Scientist: This site mixes acidic side chains, which are costly to pull out of water, with tyrosines, histidines and exposed nonpolar patches. How does a binder accommodate them all? The target is a gamma-glutamylcyclotransferase family protein from Planctomycetaceae.

Its sequence is: MKPNNEKSNIASLIFVYGSLKRGFSLHHHLADHTFIGTAQTLPLYRLFDCGEYPALVDAATDGQCVKGEVYRVSKACQLQLDEVEGVDEGLYERREIRLATPYEDASVQAWFYLHPVAGLKDCGQEWP

The starting 64-residue minibinder is: MSREEIRENMEKVVDTMERNMEEIRRLLRYGDVGDPDTIRELDFLARQIRKRADYLLIFIEALQ

Structure prediction before any mutation:
């Protein structure tokens, strides 16, 4: 049995930056979520346009801030989103993202694109 | 990524597409297509299949 910590049994904070912000089909997949607030990343990332979905990647030297939203989700919801994003299929990986104030000390996760972005259109700071 | 790893990932992508298509068939056969929730689920599944087809093209290019 893991430590008895029922108050912290709420799973993860996630940062969403694309279709999940307004996801009509994904909205009912987020049944165990609470909107925490709008957010902006540290200037360590870039966002590219894959057509129907965005690609978030690390940027070592020319990163930008990416705008999005923070939600608190259950562990079950987080795993469901891993399936939607194709984590097991090698499409995205879920890991920590660095956010600006007020979330700089929070542990927040996001889905990062695992394939080349050369030739894709840069979205700047926000997915339209 | 090795050719074998690409092949394995492509198989997982196809498996997901097959499951999504079977769910679409189930919704069309047994669901209520006038229900907004059913329509939303059909839209989601179709978009998931299209996303996976795009990834197969990415993997196919990686084999060339």
């Amino acid at each position: 049995m893991k430590p008895n910590n029922e108050k912290s049994n709420i799973a993860s904070l996630i940062f969403v930056y694309g279709s999940l912000k307004r996801g009509f089909s994904l909205h009912h997949h987020l049944a165990d979520h609470t909107f925490i607030g709008t957010a902006q990343t540290l200037p360590l990332y870039r966002l590219f346009d894959c057509g129907e979905y965005p690609a978030l990647v690390d940027a070592a030297t020319d990163g930008q801030c990416v705008k999005g939203e923070v939600y608190r989700v259950s562990k079950a919801c987080q795993l469901q989103l891993d399936e939607v994003e194709g984590v097991d299929e090698g499409l995205y990986e879920r890991r920590e993202i660095r956010l600006a104030t007020p979330y700089e000390d929070a542990s927040v996760q996001a889905w990062f694109y695992l394939h080349p972005v050369a030739g894709l259109k840069d979205c700047g700071q926000e997915w339209p | 990524m090795s050719r074998e790893e690409i092949r394995e990932n492509m198989e997982k992508v196809v498996d997901t597409m097959e499951r999504n298509m079977e769910e679409i068939r189930r919704l069309l056969r047994y669901g209520d297509v006038g229900d907004p929730d059913t329509i939303r689920e059909l839209d989601f599944l179709a978009r998931q299949i299209r996303k996976r087809a795009d990834y197969l093209l990415i993997f196919i290019e990686a084999l060339q």

Colleague: It sets its second helix against the site, with the first helix beside target E89. All structures and binding effects here are computed predictions, not experimental measurements. Each round is compared with the incumbent, the best design so far.

Scientist: Take E41Y/R52K in helix 2. Binder E41 has no steady contact, while R52 hydrogen-bonds to the backbone of target E83 and V84, pairs with E89 and rests against L91. Is this likely to harm binding?

Colleague: Yes, a large loss is predicted, so the starting design stays. No reliable bound arrangement emerges. Lysine may fail to reproduce arginine's spread of hydrogen bonds, but this round cannot separate the mutations.

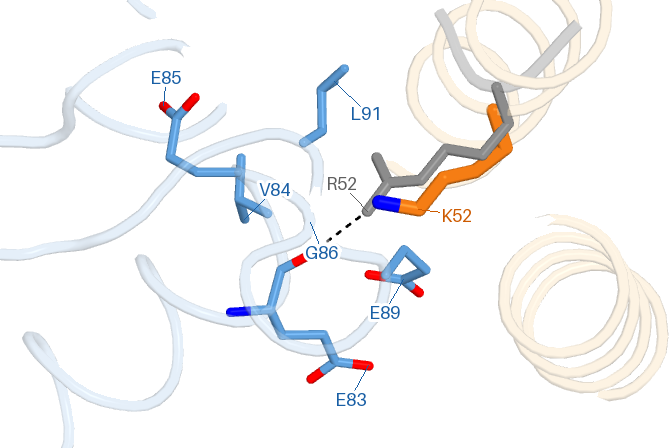
Binder R52K, old side chain gray and new orange, with target residues including E83, V84, E89 and L91 in blue. These views use one predicted model apiece and draw its polar contacts as dashes; some don't hold up in repeat predictions, and the text doesn't count them.

Scientist: Binder K12, in helix 1, lies against target E89. Would K12M hurt the interaction?

Colleague: Yes, badly, by prediction, and it is dropped. The binder cannot be placed with confidence, perhaps because it needs a positive charge beside this acidic loop.

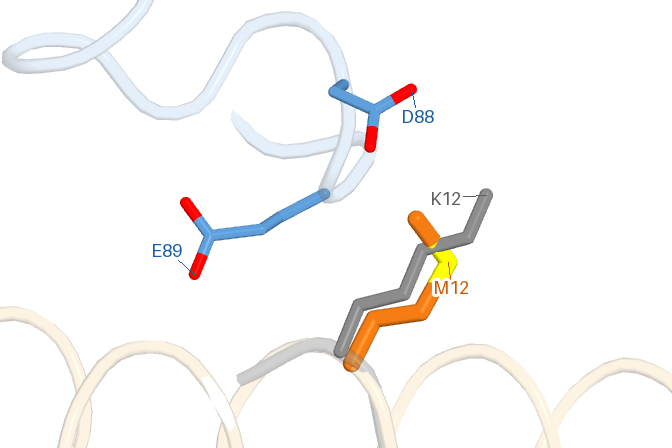
K12M, laid onto the earlier design's pose, near target D88 and E89.

Scientist: In what direction would K12Y, replacing that same lysine beside target E89, move binding?

Colleague: Sharply downward in the prediction, so lysine stays. Again the placement is uncertain. Neither methionine nor tyrosine is charged, which fits the electrostatic explanation.

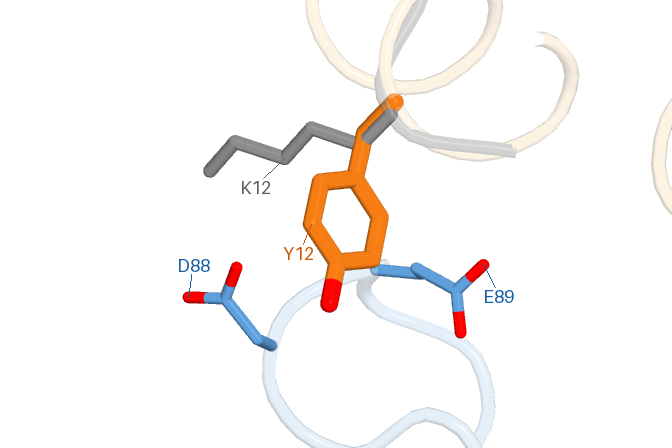
K12Y, laid onto the earlier design's pose, near target D88 and E89.

Scientist: Binder K51, in helix 2, touches target Y53 and forms a salt bridge with E85. What affinity change is expected for K51M?

Colleague: A predicted increase, and it joins the incumbent. Methionine gives up the salt bridge but meets both target Y53 and Y92. These aromatic surroundings probably suit a neutral chain better than a charge that must shed water.

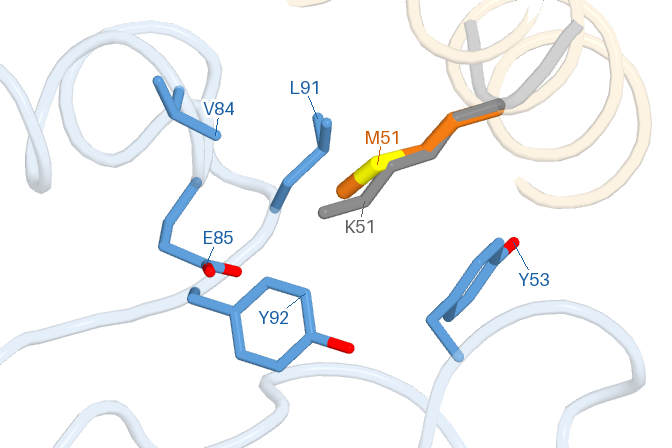
K51M with target Y53, E85 and Y92.

Scientist: Next door, binder R50 leans on target E52 and pairs with its charge. What's the likely effect of R50K?

Colleague: Likely no real change, so arginine stays. Lysine makes the same contacts, suggesting that either positive group serves.

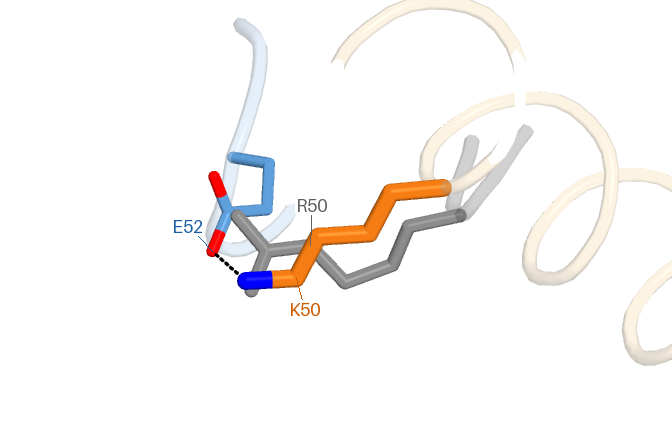
R50K beside target E52.

Scientist: Binder F44, in helix 2, now sits against target F24, S25 and V84. Is F44R likely to be harmful?

Colleague: Yes, the predicted loss is large, and it is set aside. There is no dependable pose to inspect, but a charged chain plausibly covers this largely nonpolar patch less well than a ring.

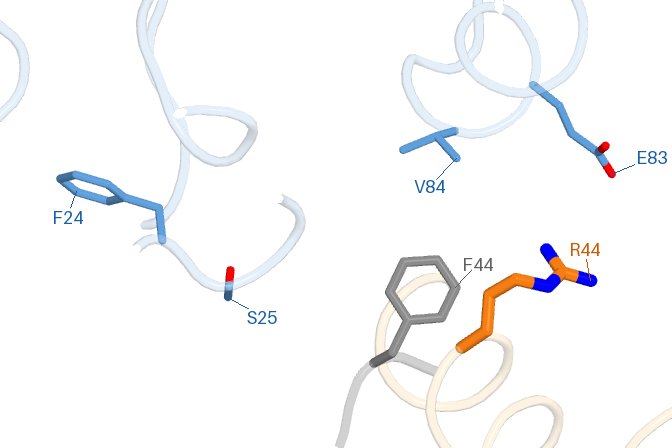
F44R with target F24, S25, E83 and V84.

Scientist: Binder N9, in helix 1, touches target E89. Would N9L hurt the interaction?

Colleague: No, predicted binding stays about the same, and the incumbent stands. Leucine still touches target E89. Binder K12 loses a hydrogen bond to the backbone of target D88, apparently at little net cost.

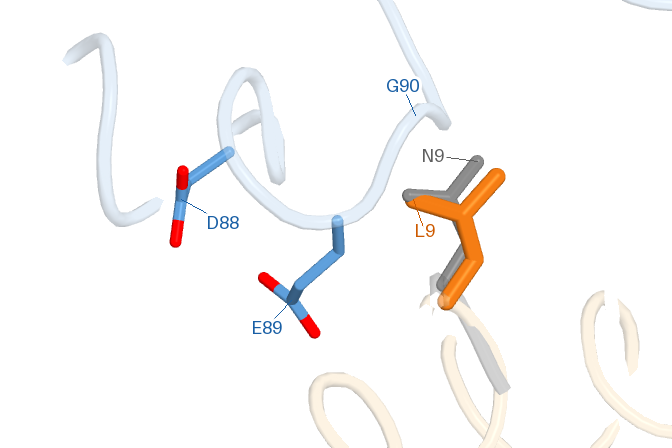
N9L near target D88, E89 and G90.

Scientist: Binder D54, in helix 2, only grazes target Y53. Which way would D54F move binding?

Colleague: Upward, by prediction, and it is carried forward. The ring lies across target C50, G51 and Y53, although binder R50 stops packing against target E52. It probably buries more surface, and removing a negative charge near an acidic site may help.

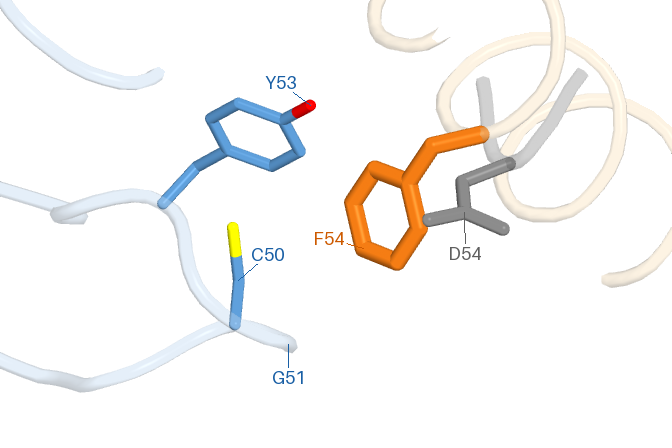
D54F with target C50, G51 and Y53.

Scientist: Binder E22, in helix 1, makes no lasting contact with the target. What is the expected affinity change for E22A?

Colleague: None to speak of is predicted, so it is not kept. Alanine makes no lasting contact either, consistent with a position outside the interface.

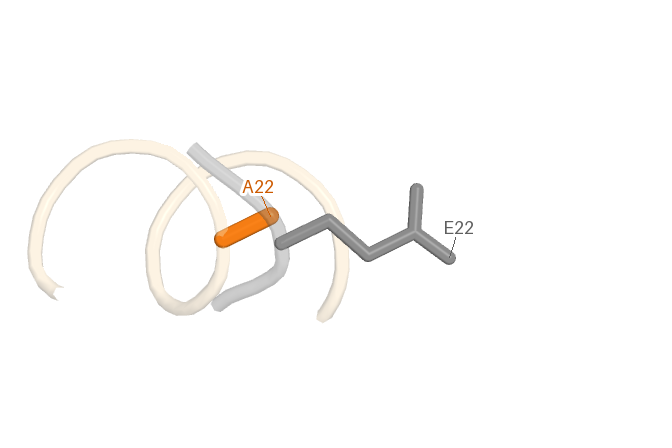
E22A, with no target residue close enough to draw.

Scientist: Binder R40, in helix 2, brushes target H28 and H29. What's the likely effect of R40D?

Colleague: A predicted loss in binding, so arginine remains. Aspartate touches and hydrogen-bonds to target H28, while binder R52 loses contact with target L91. That loss, or added negative charge facing an acidic target, may outweigh the new bond.

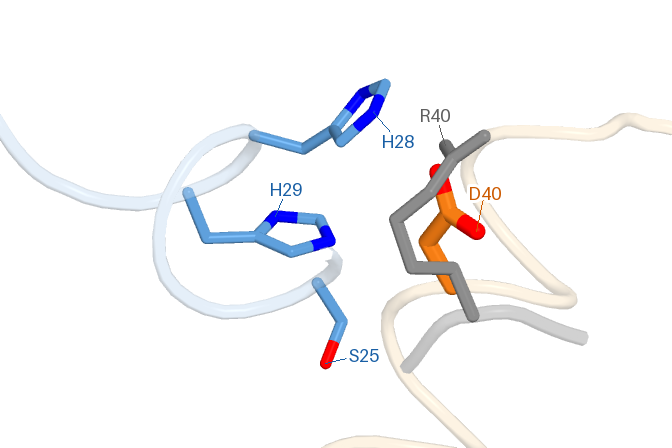
R40D near target S25, H28 and H29.

Scientist: Binder Y55, in helix 2, nestles among target L91, Y92, Y113 and H115, hydrogen-bonding to Y92. Is Y55F likely to harm binding?

Colleague: No, it is predicted to help, and it enters the incumbent. Phenylalanine loses the hydrogen bond but keeps those neighbours and adds target Y53, while binder F44 gains target H27. Burying the hydroxyl may cost more than its bond repays.

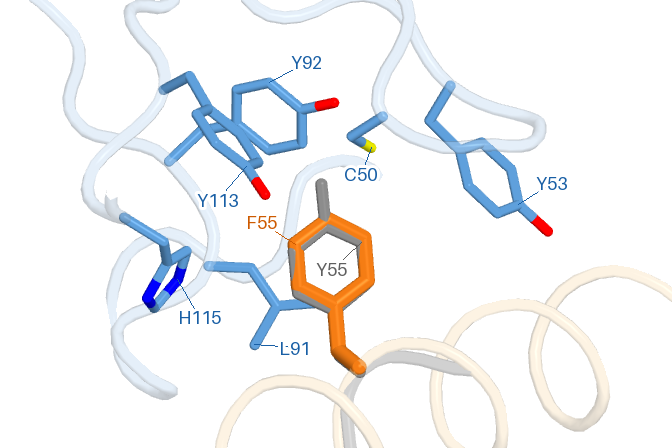
Y55F among target Y53, L91, Y92, Y113 and H115.

Scientist: Neither R47 nor A62, both in binder helix 2, holds a steady target contact in the incumbent. Would R47Q/A62Q hurt the interaction?

Colleague: No, modelled binding improves, and both are kept. Binder Q62 hydrogen-bonds to target H115 and rests on P116, while binder Q47 just skims target L26 and Y53. Binder R50 also regains its salt bridge with target E52. The reach of Q62 is a plausible cause, but neither mutation is tested alone.

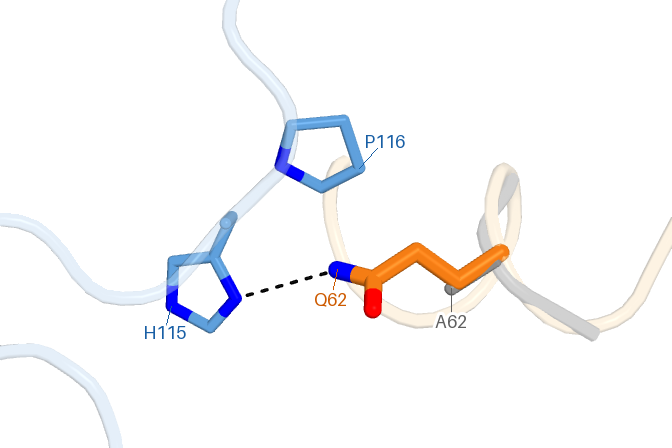
A62Q beside target H115 and P116.

Scientist: Binder F55 contacts target Y53, L91, Y92, Y113 and H115. In what direction would the reversal, F55Y, move binding now?

Colleague: Downward in the prediction, so phenylalanine stays. Tyrosine keeps those neighbours and restores the hydrogen bond to target Y92. With the same residues in contact, the hydroxyl itself looks like the liability.

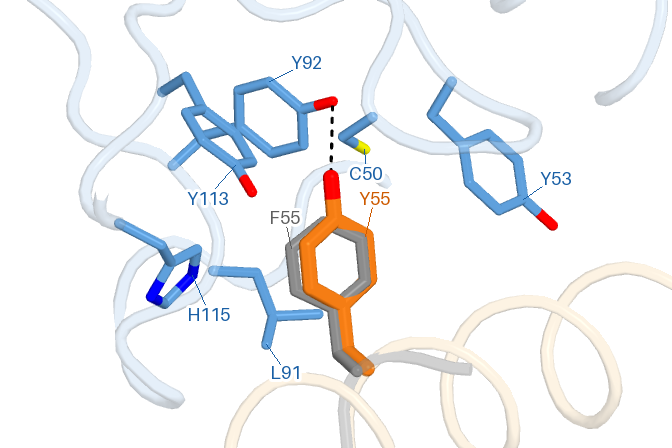
F55Y among target Y53, L91, Y92, Y113 and H115.

Scientist: Binder R52 still engages the backbone of target E83 and V84, along with E89 and L91. What affinity change is expected for R52H?

Colleague: A large predicted decrease, and it is rejected. No trustworthy pose emerges. Histidine is shorter and mostly neutral, and like lysine it lacks the guanidinium group that probably ties these partners together.

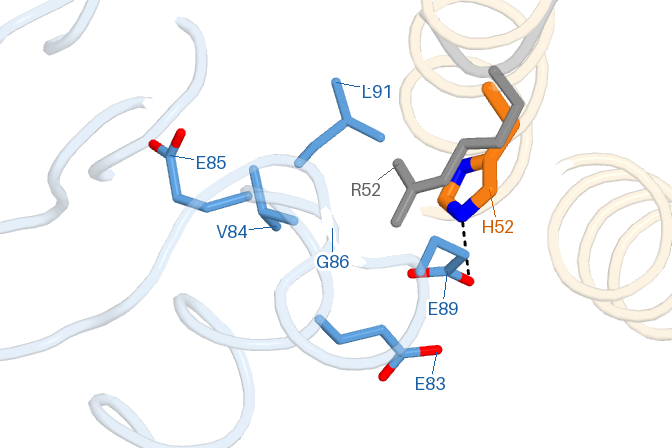
R52H with target E83, V84, E89 and L91.

Scientist: Back at binder N9, against target E89, what's the likely effect of N9V?

Colleague: A large predicted loss, so asparagine stays. Valine only grazes target E89 and L91. Binder K12 loses its bond to target D88, binder F55 loses target H115, and binder F44 trades target H27 for H29. Leucine loses the K12 bond too, so that alone cannot explain it. Valine's branching next to the backbone may disturb the helix or shift the binder.

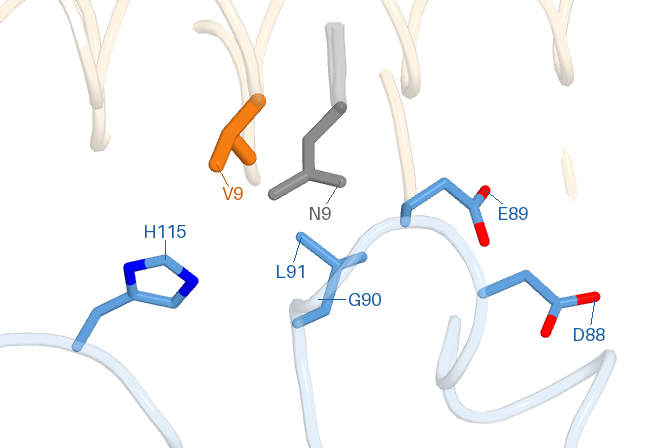
N9V with target D88, E89, L91 and H115.

Scientist: Binder E41, in helix 2, now lightly touches target H28 and H29. Is E41L likely to be harmful?

Colleague: No, it is predicted to be neutral, and the incumbent stands. Leucine has no steady contact, suggesting those light touches contribute little.

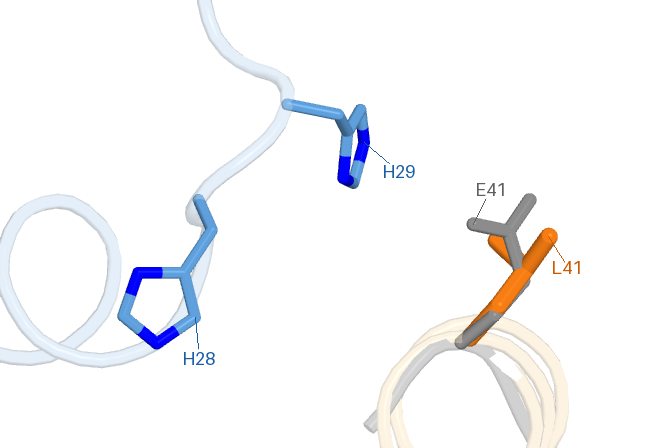
E41L near target H28 and H29.

Scientist: Which design is best overall?

Colleague: The one carrying R47Q/K51M/D54F/Y55F/A62Q. It is predicted to bind far better than the start, with a confidently modelled interface.

Its sequence is: MSREEIRENMEKVVDTMERNMEEIRRLLRYGDVGDPDTIRELDFLAQQIRMRAFFLLIFIEQLQ

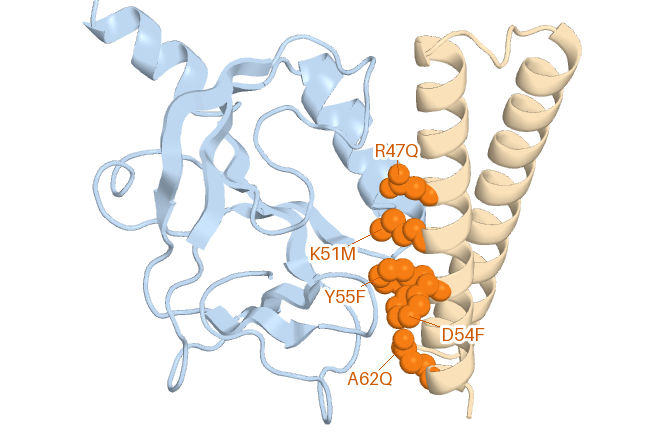
The final complex, with the target pale blue, the binder pale orange and side chains that differ from the start as orange spheres.

Scientist: What does this target want from a binder?

Colleague: The predictions favor a largely nonpolar face on helix 2. That means methionine at binder position 51 against target Y53 and Y92, phenylalanine at 54 over target C50 through Y53, and phenylalanine at 55 among the target's tyrosines and L91. Binder F44 covers target L26, H27 and V84, while binder I58 and F59 meet target H115.

Around that face, they favor arginine at binder position 52 for the target's backbone and E89, and lysine at 12 beside target D88 and E89. Binder T16 also hydrogen-bonds to target E89, and either arginine or lysine at 50 pairs with target E52. Glutamines at binder positions 47 and 62 are favored as a pair.

In the binder, the predictions argue against replacing K12 or R52, and against arginine at 44, aspartate at 40, valine at 9 or a hydroxyl on the ring at 55. An extra hydrogen bond alone does not ensure better predicted binding here.